# Exploring a minibinder's interface with a TerB family protein

The target is a TerB family tellurite resistance protein from Winogradskyella: MSEELLTRLGCLFYAIAKADNNLSFHEYFKLTEILEKHWQHIGETNIAYIKSKFNTLQENNAAAAACFNAFLEFLHQYPNLFDDEFKTLILKTANEIAYAYAKINKSELNFMARLSLEFKK

The starting minibinder is: NETLRKIDKIGDIREKLRRMLEKAEKEKEENPEKREEYERIIRILEKELRIVSDILFELYLAL

In silico complex, binder last:
């Protein structure tokens, strides 16, 4: 997996986690559990790249919409990197992040719906 | 779109459950003598939130 792909996945997962305003404390460990459960096949080094980008965006308080769009731009530039099985894994992971980073409001539902529609063209 | 409407409705249910969970967590902290009762309520709410999350995933797949 390229470093750019892993970085753009970090942007996506941050955007879902951030969607309804502020990330709460200890967010890093929730992402680690999710990635270790569903992404162990890519190896610890590649998982670390995803987590590193997520942490940088969190530390910089990056805007969720900009990070979401950064993933979509990459998806549109390199659609052949995303077969159906990989798209399902990404969508499942994003949904687990939405569950784990539970905020009261529904703001991330728009990102989730857009992600699914973008994956179907 | 019918699926988008279902997502919105399920989102409303999730929002209500999250409010109830936040309240139960706060009341547990404020009432240590009832900790076990609140922990039971919290576990029920977490199970319901898990179910809602799984429903949302299926709805996203159906878009």
């Amino acid at each position: 997996m390229s470093e750019e792909l892993l970085t753009r996945l970090g942007c996506l997962f941050y955007a879902i986690a951030k969607a309804d305003n502020n990330l709460s404390f200890h967010e890093y460990f929730k992402l680690t559990e999710i990635l270790e459960k569903h992404w162990q096949h890519i190896g610890e080094t590649n998982i670390a790249y995803i987590k590193s980008k997520f942490n940088t965006l969190q530390e910089n308080n990056a805007a969720a919409a900009a990070c979401f769009n950064a993933f979509l731009e990459f998806l549109h530039q390199y659609p052949n990197l995303f077969d159906d099985e990989f798209k399902t894994l990404i969508l499942k992971t994003a949904n687990e992040i939405a569950y784990a980073y539970a905020k009261i409001n529904k703001s991330e539902l728009n990102f989730m719906a857009r992600l699914s529609l973008e994956f179907k063209k | 779109n019918e699926t988008l409407r279902k997502i919105d409705k399920i989102g409303d249910i999730r929002e209500k459950l999250r409010r109830m969970l936040e309240k139960a967590e706060k009341e547990k902290e404020e009432n240590p003598e009832k900790r076990e009762e609140y922990e039971r309520i919290i576990r029920i709410l977490e199970k319901e939130l898990r179910i809602v999350s799984d429903i949302l995933f299926e709805l996203y797949l159906a878009l």

Every structure and effect here is a computed prediction, unconfirmed by experiment.

## 1. R18M and F57H

Are R18M and F57H together harmful or helpful to the complex? Very harmful, by prediction. In the starting design, binder R18 hydrogen-bonds to the backbone of target A98 and K103, while binder F57 rests against target L91, K92 and N95. The mutant cannot be placed reliably on the target, and neither replacement can be blamed alone. The starting design remains our template, the best design so far.

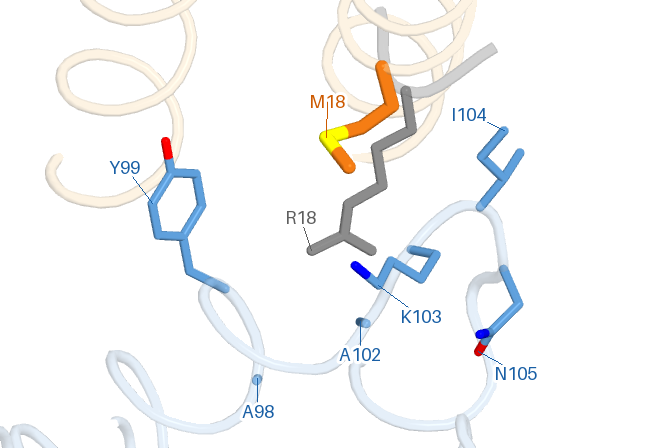
R18M near target A98, K103 and I104, with the old side chain gray, the new one orange and target residues blue. Here and below, any dashes link polar atoms that lie close in one sampled model; the text goes by what most predictions agree on, which may be fewer bonds.

## 2. R14K

Is R14K deleterious to binding? No, it is predicted to be neutral. On the binder's first helix, R14 forms a salt bridge with target E108, and lysine preserves it, suggesting that either positive side chain serves. Binder E22 also gains contact with target I104, but the template stays.

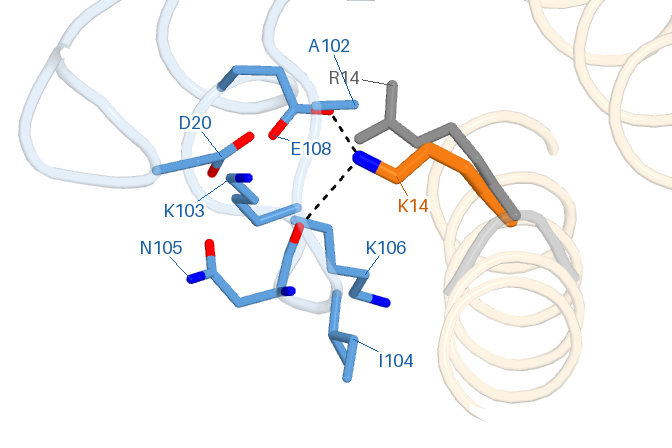
R14K beside target N105 and E108.

## 3. I7E and E46Y

What is your call on I7E with E46Y: keep, cut, or indifferent? Cut; predicted binding worsens sharply. Binder I7 and E46, on the first and second helices, only graze target L109 and Y99, respectively, yet the mutant has no dependable placement. Those faint contacts do not explain the loss. A charge at position 7 might disturb the binder's own packing, though neither replacement is tested alone.

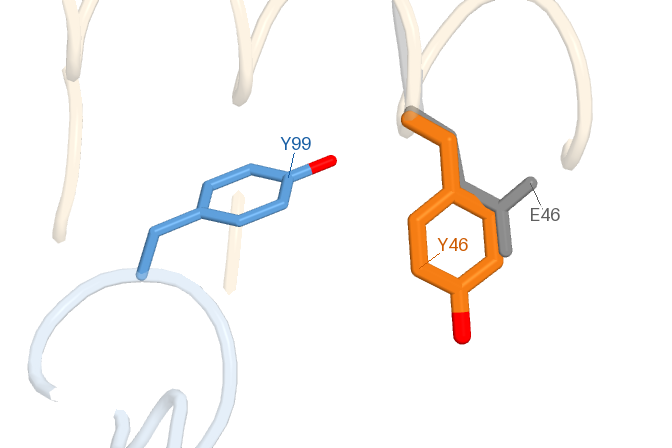
E46Y near target Y99, with the mutant overlaid on the template's pose.

## 4. D12E

Does D12E improve binding? No, it makes predicted binding worse. D12, on the binder's first helix, forms a salt bridge with target K106, whereas glutamate hardly meets that lysine. Binder E15 gains a hydrogen bond to the same lysine's backbone, without making up the difference. With the charge unchanged, the extra length probably misplaces the carboxylate.

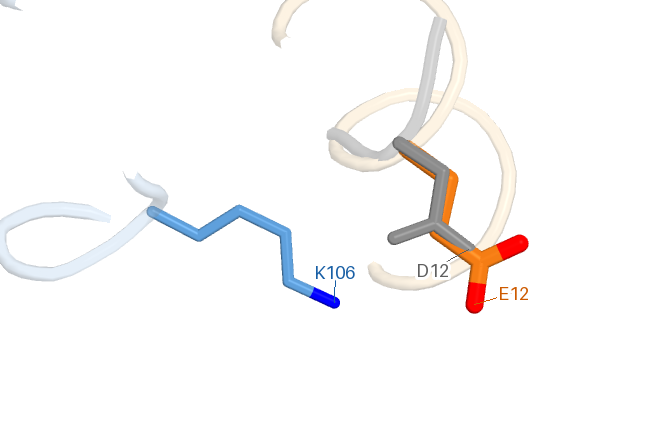
D12E beside target K106.

## 5. E15P

Does E15P weaken binding? Yes, in the prediction it does. Proline lies against target I104 as glutamate does, but binder R18 and R19 lose their packing there, and R18 also loses it with target A102. Lacking a backbone amide hydrogen, proline may distort the first helix and shift these neighbours.

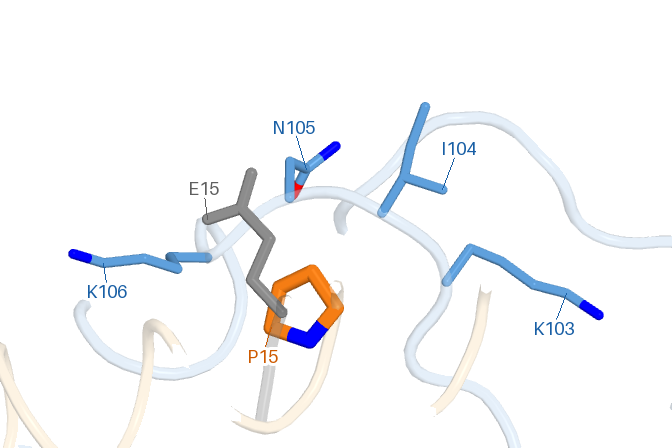
E15P beside target K103 through K106.

## 6. E22M and R50W

Are E22M and R50W harmful or helpful? Neither; together they are computed to be roughly neutral. Methionine makes fuller contact with target I104. On the second helix, tryptophan still leans on target Y99 and adds a hydrogen bond to it, but gives up the salt bridge to target E96. Like-charge pairings also disappear, between binder R50 and target K92 and between binder D54 and target E96. Gains and losses may cancel, and the template stays.

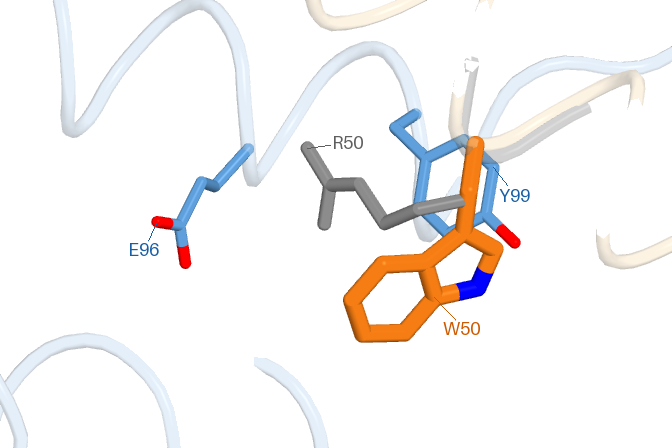
R50W beside target E96 and Y99.

## 7. Y60A

Is Y60A deleterious to binding? Yes, severely so in the model. Late in the binder's second helix, Y60 nestles against target N95 and M112 and makes a backbone hydrogen bond with target S116. With alanine, no reliable binding arrangement emerges, suggesting that the large ring helps seat this helix.

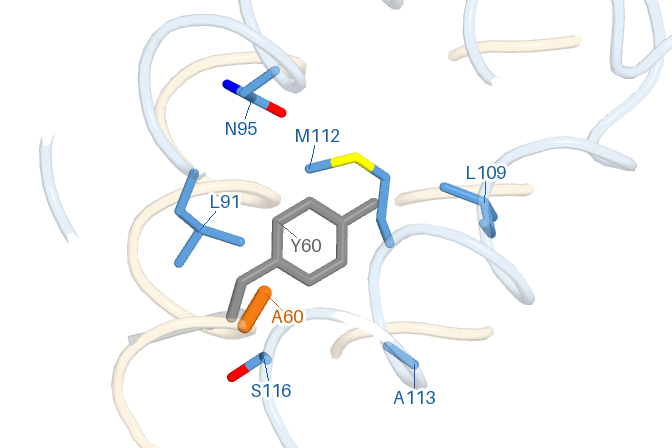
Y60A overlaid on the template's pose, near target N95, M112 and S116.

## 8. D12Q

Should we keep D12Q, cut it, or be indifferent? Cut it; modelled binding worsens. The salt bridge to target K106 dwindles to a glancing contact. Glutamine is uncharged and as long as glutamate, so both results here point toward a short acidic side chain.

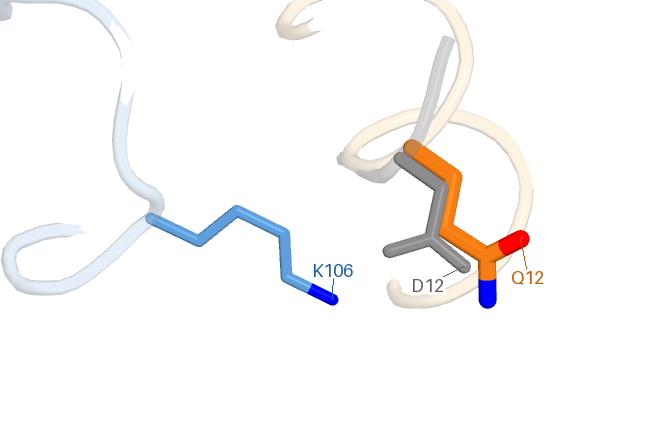
D12Q beside target K106.

## 9. Y60T

Does Y60T improve binding? No, it is expected to make binding worse. The drop is smaller than with alanine, but the binder's placement is again uncertain. Threonine offers a hydroxyl, yet presumably cannot span target N95 and M112 as tyrosine's ring does.

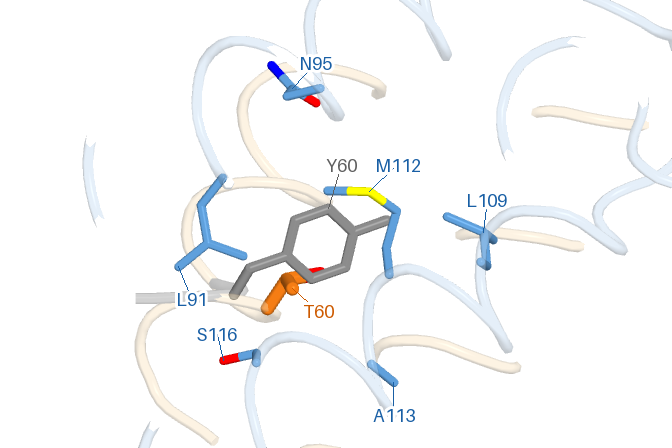
Y60T among target N95, M112 and S116.

## 10. F57D

Does F57D weaken binding? Yes, the predicted loss is large. On the binder's second helix, F57 covers target L91, K92 and N95, while the mutant yields no trustworthy complex. Although a lysine is nearby, this patch seems to prefer a broad nonpolar face to a small charge that is costly to bury.

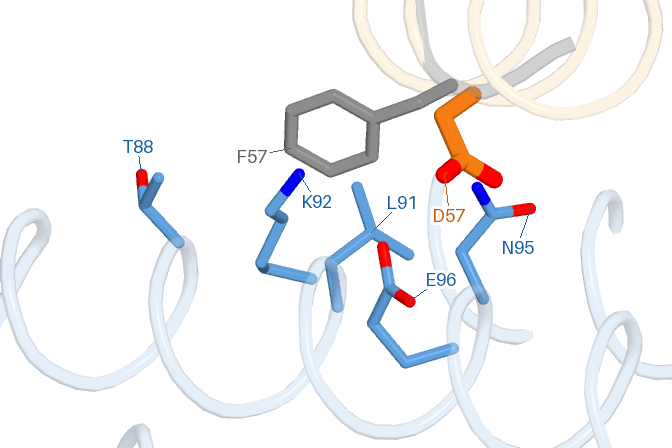
F57D overlaid on the template's pose, near target L91, K92 and N95.

## 11. S53A

Is S53A harmful or helpful to the complex? Helpful, by prediction. On the second helix, alanine gives up serine's side-chain hydrogen bond to target N95 but retains the backbone bond and the contact with target Y99. Binder L63 also picks up target S116. Alanine's stronger preference for helices may outweigh the lost bond. This mutant becomes the template.

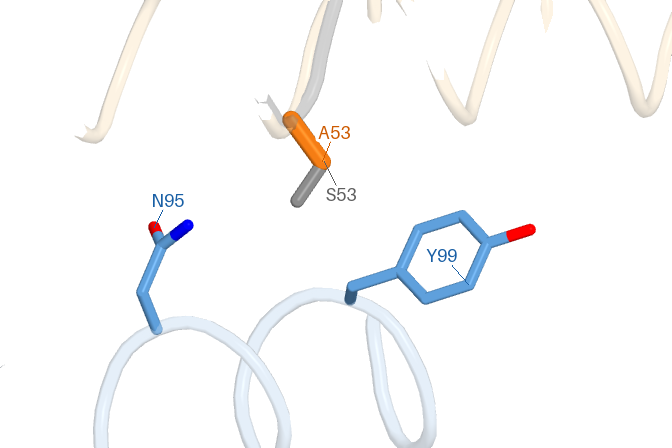
S53A beside target N95 and Y99.

## 12. E15Q and R19Y

Are E15Q and R19Y deleterious to binding? No; the pair is predicted to be advantageous. Both first-helix positions continue to touch target I104. Glutamine adds a hydrogen bond to that residue's backbone and contact with target K106, and binder R18 gains packing against target K103. A closer fit around this target loop may explain the gain, though we cannot divide the credit. Both replacements enter the template.

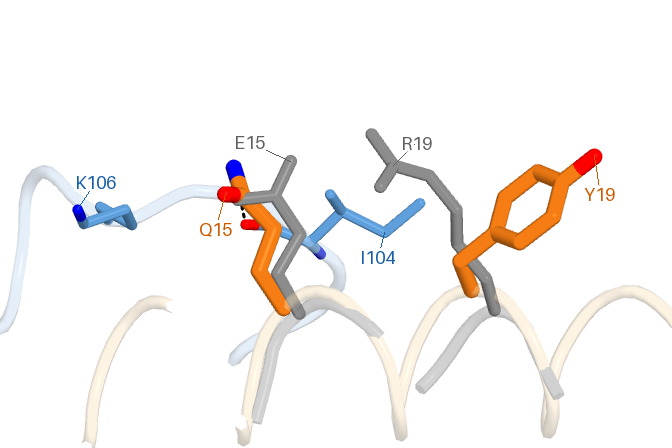
E15Q and R19Y beside target I104 and K106.

## 13. R14Y

What about R14Y: keep, cut, or indifferent? Cut; computed binding worsens. In the current template, binder R14 pairs with target E108, hydrogen-bonds to the backbone of target N105 and touches target L109. Tyrosine instead meets target Y99 and I104. Some packing appears elsewhere, but binder Q15 and R18 both lose contacts. The ring seems a poor trade for the salt bridge.

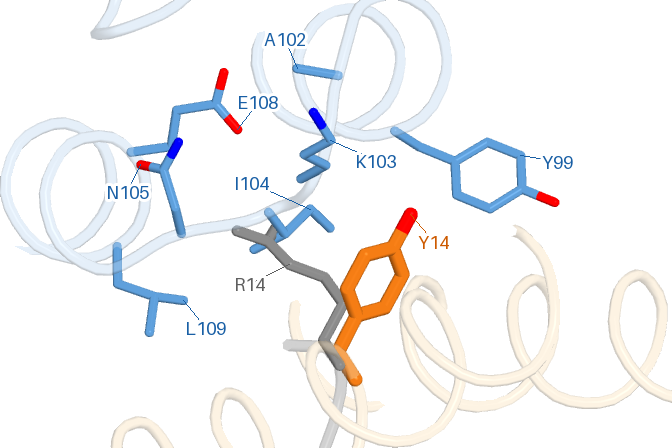
R14Y among target Y99, I104, N105 and E108.

## 14. L63Y

Does L63Y improve binding? No, it makes predicted binding much worse. The binder's terminal L63 sits against target A113 and L117, with a backbone hydrogen bond to target K120. Tyrosine keeps that packing, while the bond passes to binder A62. The larger, more polar ring may fit poorly, but the contacts hardly explain so large a loss.

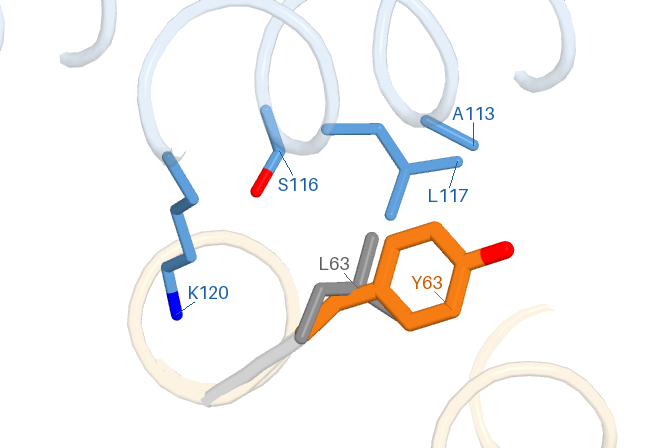
L63Y beside target A113, L117 and K120.

## 15. L61A

Does L61A weaken binding? Yes, greatly, according to the prediction. This second-helix position keeps its backbone hydrogen bond with target K120, while distant binder Q15 loses its bond to target I104. Leucine's bulk might steady the binder's overall seating, though the local contacts offer no explanation.

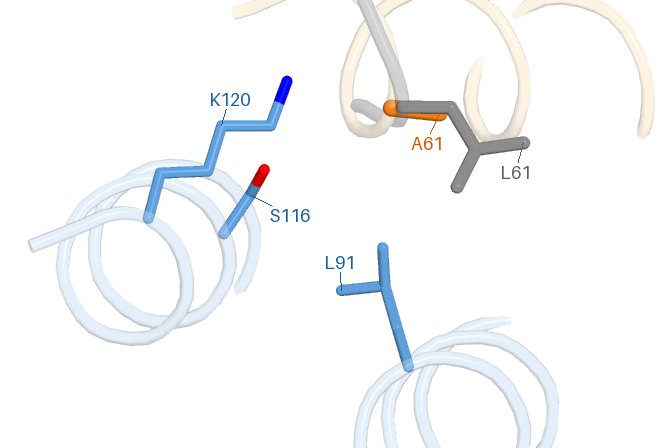
L61A near target L91, S116 and K120.

## 16. R14E

Is R14E harmful or helpful to the complex? Harmful, as modelled. Arginine's contacts with target N105 and L109 vanish, and its salt bridge gives way to a negative charge beside target E108. With lysine tolerated and both tyrosine and glutamate disfavored, positive charge appears to be what matters here.

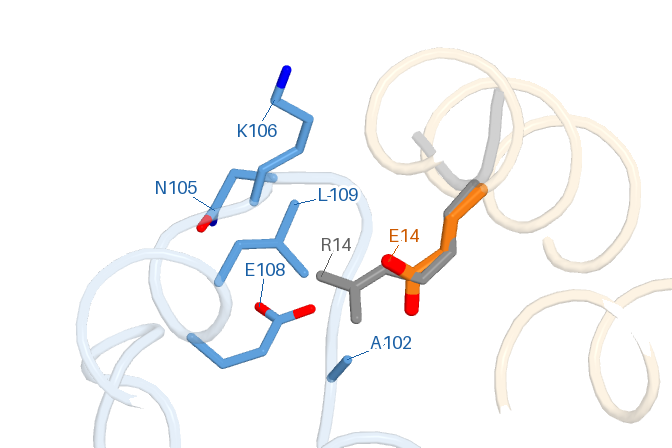
R14E near target N105, E108 and L109.

## 17. M20R

Is M20R deleterious to binding? No; it brings a large predicted advantage. Neither methionine nor arginine at this first-helix position touches the target consistently, although binder Y60 gains contact with target L91. That contact also appears with R14Y and L63Y, so it is hardly a sufficient explanation. The effect may act through the binder's own fold. M20R joins the template.

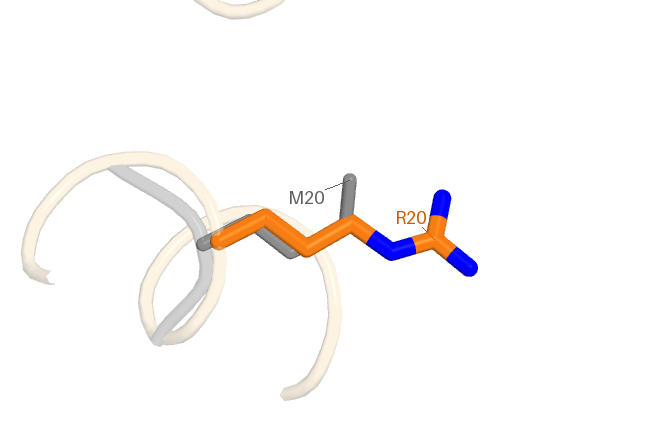
M20R, with no target residue close enough to be drawn.

## 18. R50S and L63F

Your call on R50S with L63F: keep, cut, or indifferent? Cut; predicted binding falls steeply. Serine loses the salt bridge to target E96 and only brushes target Y99, while phenylalanine retains leucine's contacts and adds packing against target K120. Among other shifts, binder R18 and Y19 lose their hold on target I104. Either replacement could be responsible.

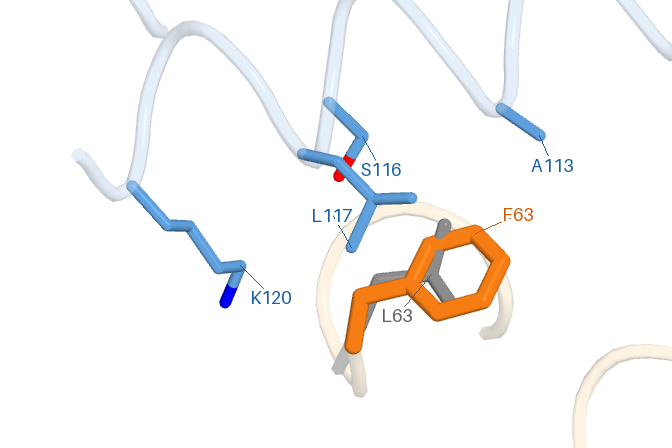
L63F beside target A113, S116, L117 and K120.

## What does this target want from a binder?

The best design overall carries E15Q, R19Y, M20R and S53A, and is predicted to bind far better than the start: NETLRKIDKIGDIRQKLRYRLEKAEKEKEENPEKREEYERIIRILEKELRIVADILFELYLAL

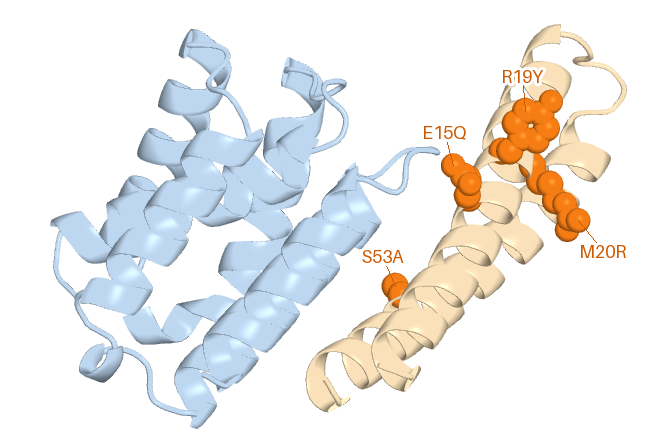
The final complex, with the target pale blue, the binder pale orange and the changed side chains as orange spheres.

On the binder's first helix, the predictions favor a short acid at 12 for target K106 and a positive charge at 14 for target E108. Binder Q15, R18 and Y19 surround target I104, with the first two hydrogen-bonding to the target backbone, though the gain from Q15 and Y19 is seen only as a pair. Arginine is favored at 20, away from direct contact.

On the second helix and tail, they favor alanine at 53, aromatic rings at 57 and 60 against the target surface around L91, N95 and M112, and leucines at 61 and 63. Position 50 may need enough reach to cover target Y99.

The predictions argue against longer side chains at 12, losing the positive charge at 14, proline at 15, aspartate at 57, small residues at 60 or 61, and tyrosine, or possibly any aromatic ring, at 63.